The starting design was a nanobody set against the Veg protein of Clostridia, lying mainly across the target's strands and neighbouring loops.

Target sequence: MKRNIGELNLVKEKISSLKGETVEMSINRGRKKIDNVSATVKDVYPSVFTVRIESARQPLQTFSYFDILCGNVKIQ

Starting nanobody: QVQLQESGGGLVQAGGSLRLSCVASGRSISSFIMVWFRQAPGKERKFVAAIQGGKTDYAESVKGRFTISRDNAKNTVHLQMNSLKPEDTAVYYCHSVDSRYNEQYWGKGTQVTVSS

Co-folded model of the target and the binder:
């Protein structure tokens, strides 16, 4: 519909290039809560990627590429 | 709030099969990312498989042997594990992500032991 496959593939390629690197992430948690965290990109799969956030109570977290595309998750 | 409960683990001989289930309570998981992870003794948790909106991902070590599926009517995700090998021995964890708020949930795990 409004998001095209080319934009999604560019996001996937950007995340894949960051595998093993530590980046700053902004994560929308809802209820007007936004977490700004340092995260290390761990695994990258076709539909999801995982990160490790040492400051989080649950350090291993999973995100979709749609979260990046729609702005719910930002890498800075 | 979401609570995840795994079941279906056990002891099985190499070449055998097991079907794991993860029942979610609290909220519908139809829009969630559902993931299986596993953890062998002394090792970190490792990705096994994921399902989101009908799309599936698999770790290379399980591709062709494991199948993730979801039954939204029962608020349940399954992992069908065929052709099991001793290296599949691990605690298997159900993991879910609320796609709306990126909230992460974990189950308590179920033990799978594959003997030769």
């Amino acid at each position: 519909m409004k998001r095209n496959i080319g934009e999604l593939n560019l996001v996937k390629e950007k995340i894949s290039s960051l595998k093993g690197e530590t980046v700053e992430m902004s994560i929308n948690r809802g209820r007007k809560k936004i977490d700004n965290v340092s995260a290390t990109v761990k695994d990258v799969y076709p539909s999801v990627f995982t990160v490790r956030i040492e400051s989080a109570r649950q350090p291993l977290q999973t995100f979709s590429y749609f979260d990046i595309l729609c702005g719910n998750v930002k890498i800075q | 709030q979401v609570q995840l409960q795994e079941s279906g683990g056990g002891l099985v001989q190499a070449g055998g099969s097991l079907r794991l289930s993860c029942v979610a309570s609290g909220r519908s998981i139809s829009s969630f990312i559902m993931v299986w992870f596993r953890q062998a003794p002394g090792k970190e948790r490792k990705f096994v498989a994921a399902i989101q909106g009908g799309k599936t991902d698999y770790a290379e070590s399980v591709k062709g042997r494991f199948t993730i599926s979801r039954d939204n009517a029962k608020n349940t995700v399954h992992l069908q594990m065929n052709s099991l090998k001793p290296e599949d021995t691990a605690v298997y964890y159900c993991h879910s992500v609320d796609s709306r708020y990126n909230e992460q949930y974990w189950g308590k795990g179920t033990q799978v032991t594959v003997s030769s």

All structures and binding effects described here were computed, and none was measured. Residues are numbered sequentially along each chain, not by an antibody scheme.

The nanobody's I33, in CDR1, rested against target V48 and S64, while D57, in CDR2, hydrogen-bonded to target S47 and the backbone of S47 and V48. CDR3 ran from the target strand around T62, met by H95, V97 and Q104, to the target's I27–R31 stretch, met by Y101, N102 and E103. Framework residues F37, F47 and W106 covered target Y45, Q58 and L60. Each mutant was made from the best design so far, the incumbent, and compared with it.

## Mutant 1: Y58P and Y101H

In the Y58P, Y101H variant, the predicted interaction with the target was weakened. Y101 in CDR3 had lain against target R29 and G30, whereas the smaller histidine only grazed R29 and R31. In CDR2, proline gave up Y58's faint contact with target Y45, and neighbouring D57 also lost touch with Y45. Either a smaller ring or a constrained backbone could have been responsible.

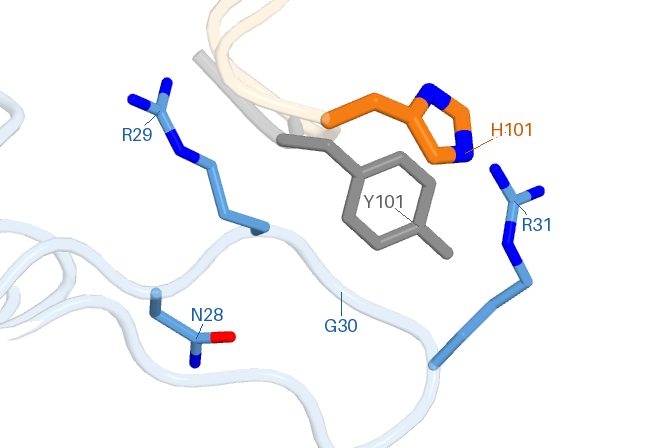
Y101H beside target N28, R29, G30 and R31, with the old side chain in gray, the new one in orange and target residues in blue. The close-ups each come from a single predicted structure, whose polar contacts are dashed; the discussion ignores those that don't recur across predictions.

## Mutant 2: R100S

It would seem that R100S left predicted affinity where it was. This CDR3 arginine had only brushed target N72, and serine made no lasting contact. The long, charged side chain was apparently contributing little, and the incumbent stayed.

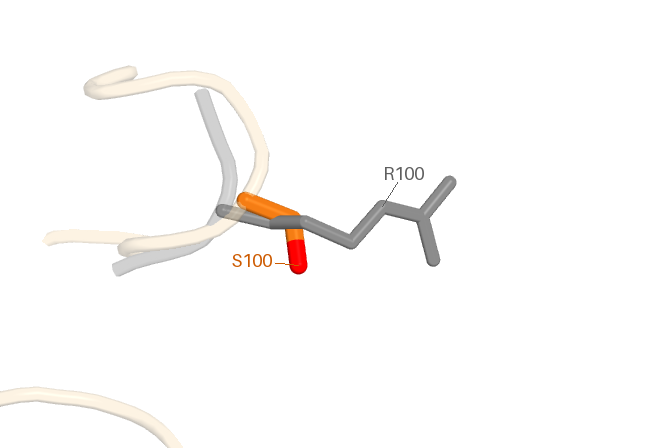
R100S, with no target residue near enough to be drawn.

## Mutant 3: D57Y and A59L

Against the target, the D57Y, A59L variant was predicted to perform far worse than the incumbent. D57 had nestled against target Y45, P46 and S47 with its hydrogen bonds, while A59 had skimmed Y45. The mutant could not be placed reliably, so its new contacts were unknown. Both CDR2 swaps added bulk and one removed a carboxylate, but their effects could not be separated.

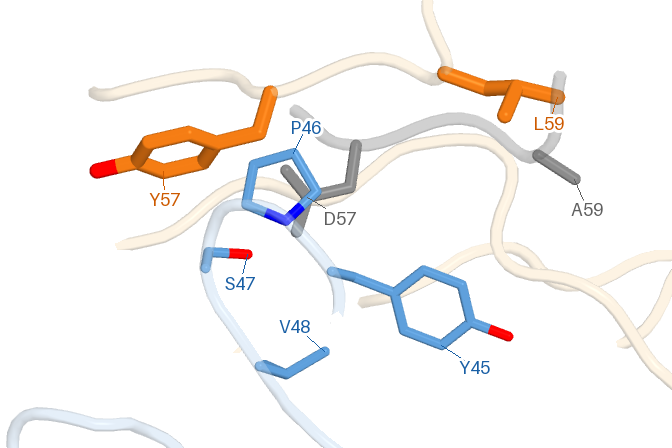
D57Y and A59L near target Y45, P46, S47 and V48.

## Mutant 4: D57P

In the D57P variant, the modelled interaction was greatly weakened. Again no trustworthy binding arrangement emerged, this time from a single swap. Aspartate can accept hydrogen bonds from a serine hydroxyl and from backbone amides, like those at target S47 and V48. Proline's side chain cannot, and it also restricts the loop, which suggested that D57 had been serving as an anchor.

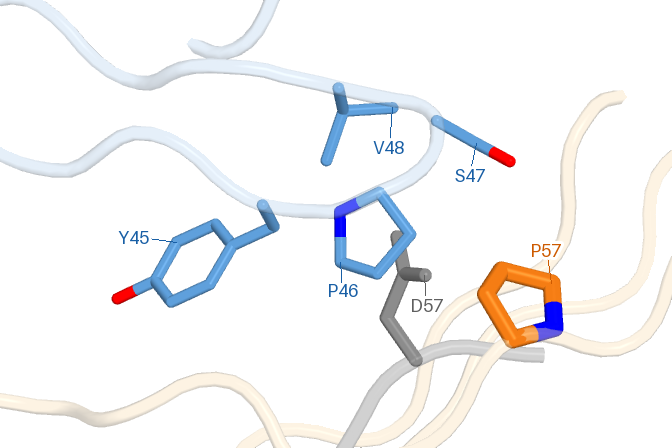
D57P near target Y45, P46, S47 and V48.

## Mutant 5: Q52N and R100S

Together, Q52N and R100S appeared to leave computed affinity about where it was. At position 52 in CDR2, asparagine made the same glancing contacts as glutamine with target S47, V48 and S64, and S100 grazed target N72 as arginine had. D57's hydrogen bond to the target V48 backbone disappeared without evident cost. Neither swap was kept.

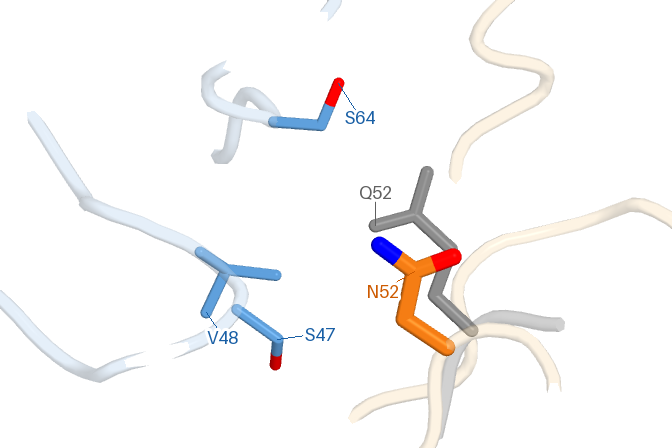
Q52N near target S47, V48 and S64.

## Mutant 6: E103Y

Against the target, the E103Y variant was predicted to outperform the incumbent. The CDR3 glutamate had formed a salt bridge with target R31. Tyrosine gave that up, but lay against target R29 and hydrogen-bonded to its backbone, while the nanobody's Y101 gained a backbone hydrogen bond to R29 too. An exposed salt bridge competes with water and can be worth little, so a closer fit around R29 was plausibly the better bargain. E103Y was carried forward.

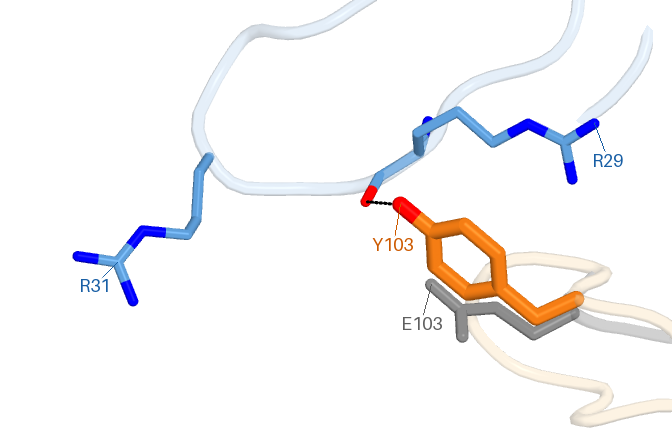
E103Y beside target R29 and R31.

## Mutant 7: I33T

In the I33T variant, the computed interaction was weakened. The CDR1 isoleucine had pressed against target V48 and S64, but threonine kept only a light touch on V48, and D57 lost its bond to the V48 backbone. Threonine is branched like isoleucine but shorter and more polar, so it probably covered the nonpolar valine less well.

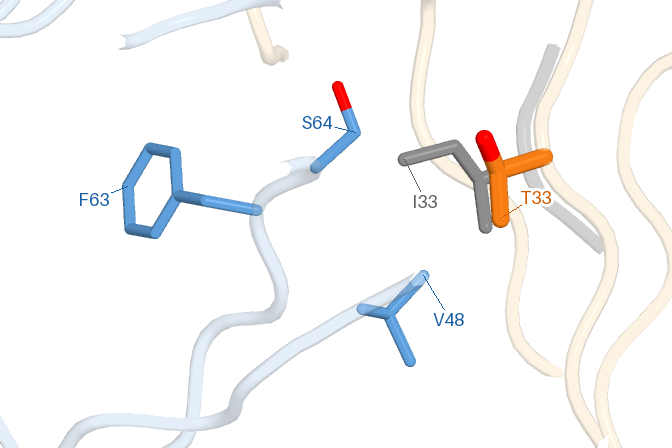
I33T facing target V48, F63 and S64.

## Mutant 8: Y103D and Q104L

It would seem that Y103D with Q104L left predicted affinity far lower. Y103 had held target R29, while Q104 had leaned on target Q61 and hydrogen-bonded to the T62 backbone. Neither replacement kept a stable contact. The losses spread to Y101's bond with target R29, D57's bond with V48 and W106's contact with Q58. Both CDR3 swaps removed a hydrogen bond to the target backbone, so either could have contributed.

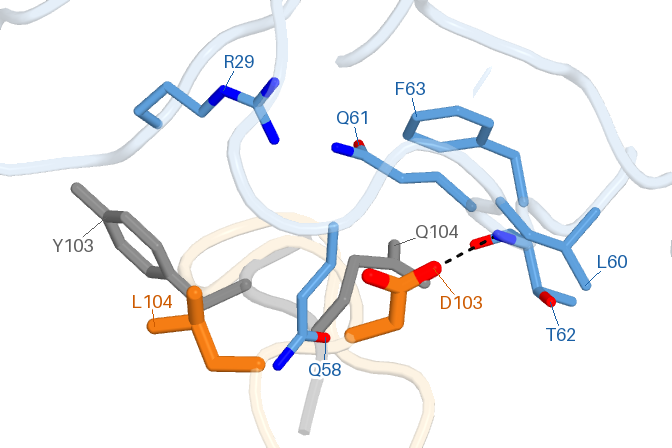
Y103D and Q104L near target R29, Q58, L60, Q61, T62 and F63.

## Mutant 9: V97S

Against the target, the V97S variant did better than the incumbent in the prediction. Valine at this CDR3 position had simply rested on target T62. Serine kept that contact and added a hydrogen bond to the T62 backbone. The nanobody's I33 also reached target T62 and F63, and N102 gained a hydrogen bond to target D67. A small hydroxyl-bearing side chain may have satisfied the strand's backbone while letting its neighbours settle closer. V97S joined E103Y in the incumbent.

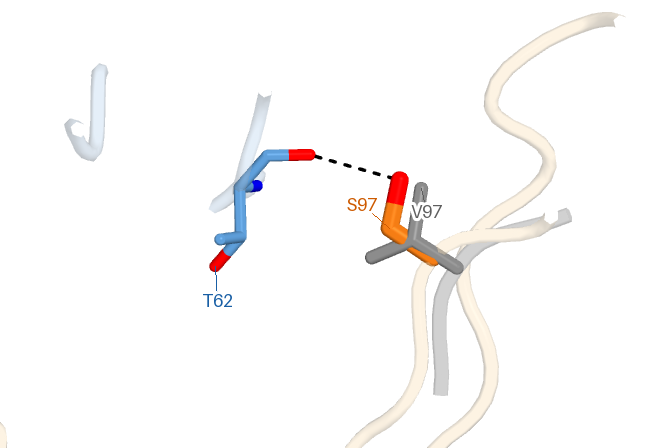
V97S beside target T62.

## Mutant 10: I33F

In the I33F variant, the predicted interaction was sharply weakened. Isoleucine by now touched target V48, T62, F63 and S64, of which phenylalanine retained only V48 and T62. S97 lost its close fit against target T62, and D57 lost both Y45 and its bond to the V48 backbone. Since threonine had also fared poorly, the site seemed to need a particular shape as well as a nonpolar surface.

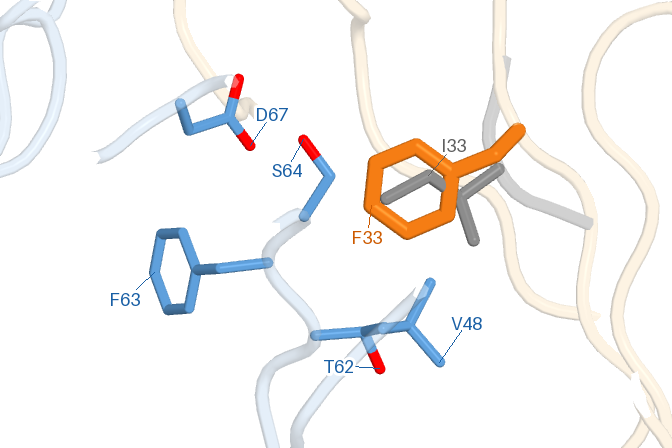
I33F among target V48, T62, F63, S64 and D67.

## Mutant 11: I33P

I33P, it would seem, left modelled affinity much lower. Of isoleucine's target partners, proline held only V48. The nanobody's F47 came away from that valine, and D57 lost its snug contact with target S47 and its bond to the V48 backbone. Proline was probably too short to span the patch, and may also have distorted CDR1.

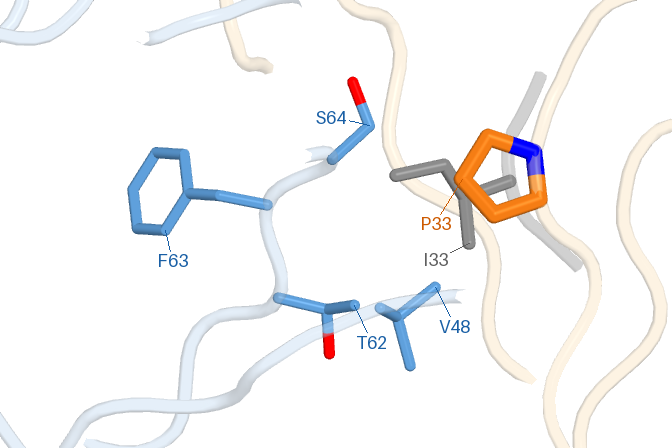
I33P facing target V48, T62, F63 and S64.

## Mutant 12: Y58F

Against the target, the Y58F variant was predicted to be on par with the incumbent. Both rings made only marginal contact with target Y45, so the hydroxyl at this CDR2 position appeared dispensable. The incumbent kept its tyrosine.

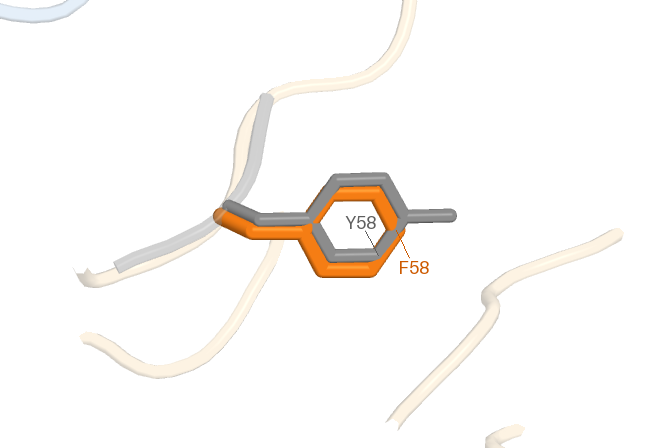
Y58F, with no target residue close enough to appear.

## Mutant 13: Q52V and D98E

In the Q52V, D98E variant, the predicted interaction was strengthened. In CDR2, valine lightly touched target S47 and V48, as glutamine had, and no longer reached S64. In CDR3, neither aspartate nor glutamate at position 98 had a persistent target partner. The contacts did not explain the gain, and neither swap was tested alone. Both passed into the incumbent.

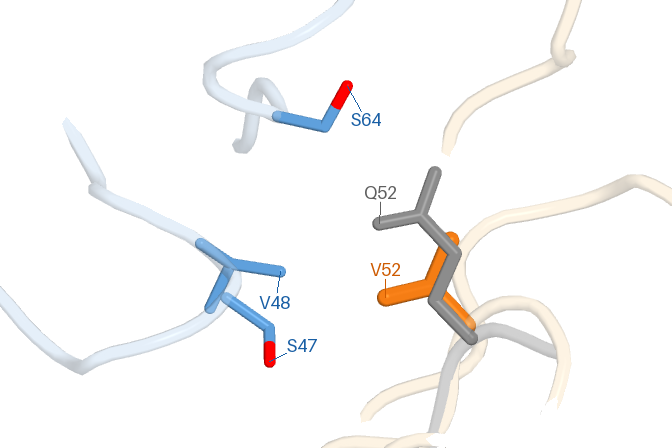
Q52V near target S47, V48 and S64.

## Mutant 14: I33S and D57N

It would seem that I33S with D57N left computed affinity far lower. Serine abandoned isoleucine's patch on the target, apart from a trace of contact with S64. Asparagine preserved D57's hydrogen bonds to target S47 and its contact with P46, but lost Y45 and the bond to the V48 backbone. Unlike a carboxylate, its amide has only one accepting oxygen. The result fitted earlier losses at both positions, without showing which swap mattered more.

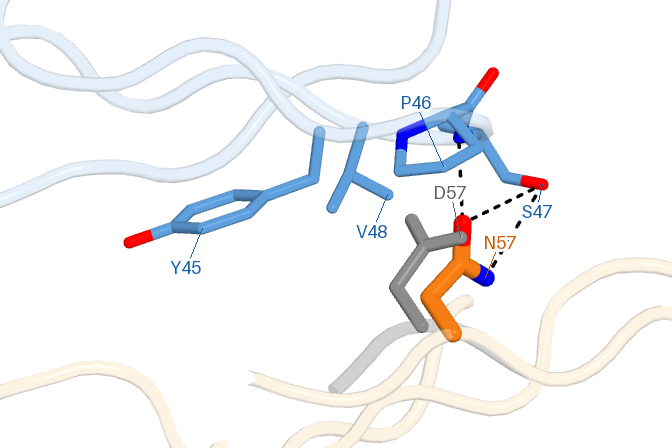
D57N beside target Y45, P46, S47 and V48.

## Mutant 15: Q104L

Against the target, the Q104L variant was predicted to fall far behind the incumbent. Leucine still leaned on target Q61 but could not reproduce glutamine's hydrogen bond to the T62 backbone. Elsewhere in CDR3, H95 lost its bond to target T62, R100 its backbone bond to N72, and Y101 its contact with N28. Tested alone here, the swap suggested that the glutamine amide helped hold the whole loop in position.

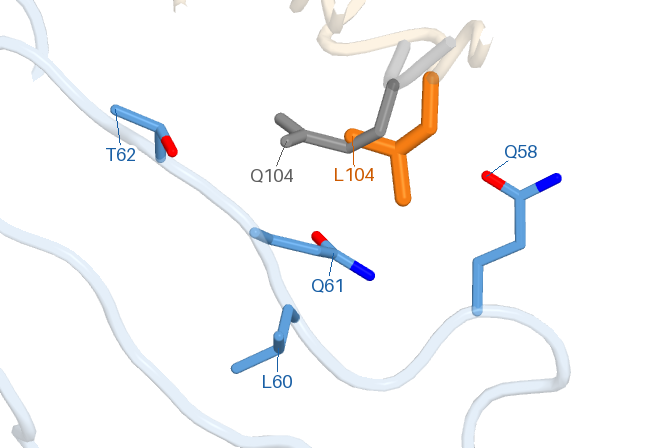
Q104L near target Q58, L60, Q61 and T62.

## Mutant 16: S99F and N102I

In the S99F, N102I variant, the modelled interaction was greatly weakened. Both CDR3 swaps actually added contacts. S99 had grazed target D67, whereas phenylalanine lay against F66. Isoleucine kept N102's contact with target F63 and backbone bond to R29, while reaching I27, D67 and N72 and pairing its backbone with that of N28. However, the hydrogen bond to target D67 vanished, as did Y101's contact with N28. Placing a nonpolar group against the D67 carboxylate may have been costly, though neither swap was isolated.

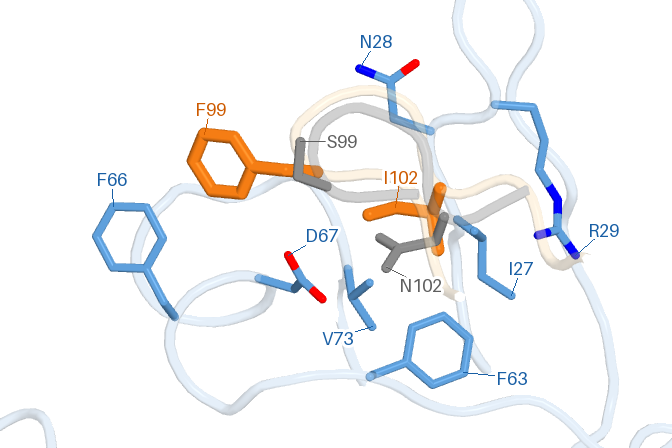
S99F and N102I among target I27, N28, R29, F63, F66, D67 and V73.

## The final design and its interface

The best design overall was mutant 13, carrying Q52V, S97 from V97S, D98E and E103Y. It was predicted to bind far better than the starting nanobody, with a confidently modelled interface.

Final nanobody: QVQLQESGGGLVQAGGSLRLSCVASGRSISSFIMVWFRQAPGKERKFVAAIVGGKTDYAESVKGRFTISRDNAKNTVHLQMNSLKPEDTAVYYCHSSESRYNYQYWGKGTQVTVSS

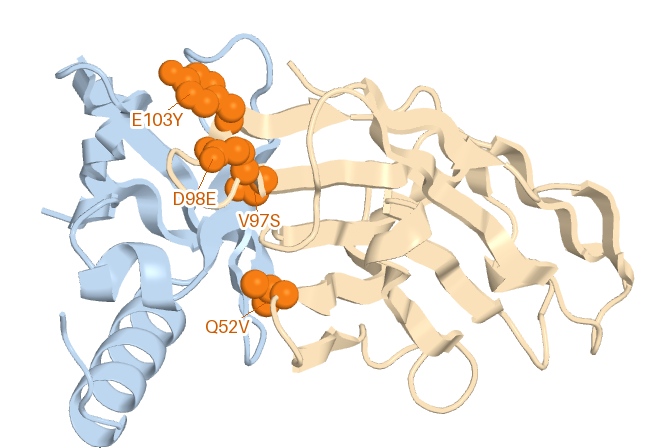
The whole final complex, with the target in pale blue, the nanobody in pale orange and side chains that differ from the start as orange spheres.

The predictions favored a binder that combined a fitted nonpolar contact with hydrogen bonds to the target's backbone. Over target V48, T62, F63 and S64, they preferred isoleucine at binder position 33 to smaller, polar or aromatic replacements. Beside target S47 and V48, they favored aspartate at 57. Along target T62, they preferred a small hydroxyl at 97 and a glutamine amide at 104, with H95 supplying another hydrogen bond. At target R29, tyrosine at 103 did better than a salt bridge to R31. Keeping Y101 against R29 and a polar N102 beside target D67 also looked prudent, although that evidence came from paired swaps.

Binder positions 52, 58 and 100 tolerated some change, and the benefit of V52 with E98 remained unexplained. The predictions argued against proline at 33 or 57, against replacing backbone-bonding side chains with nonpolar ones, and against assuming that more contacts would mean tighter binding.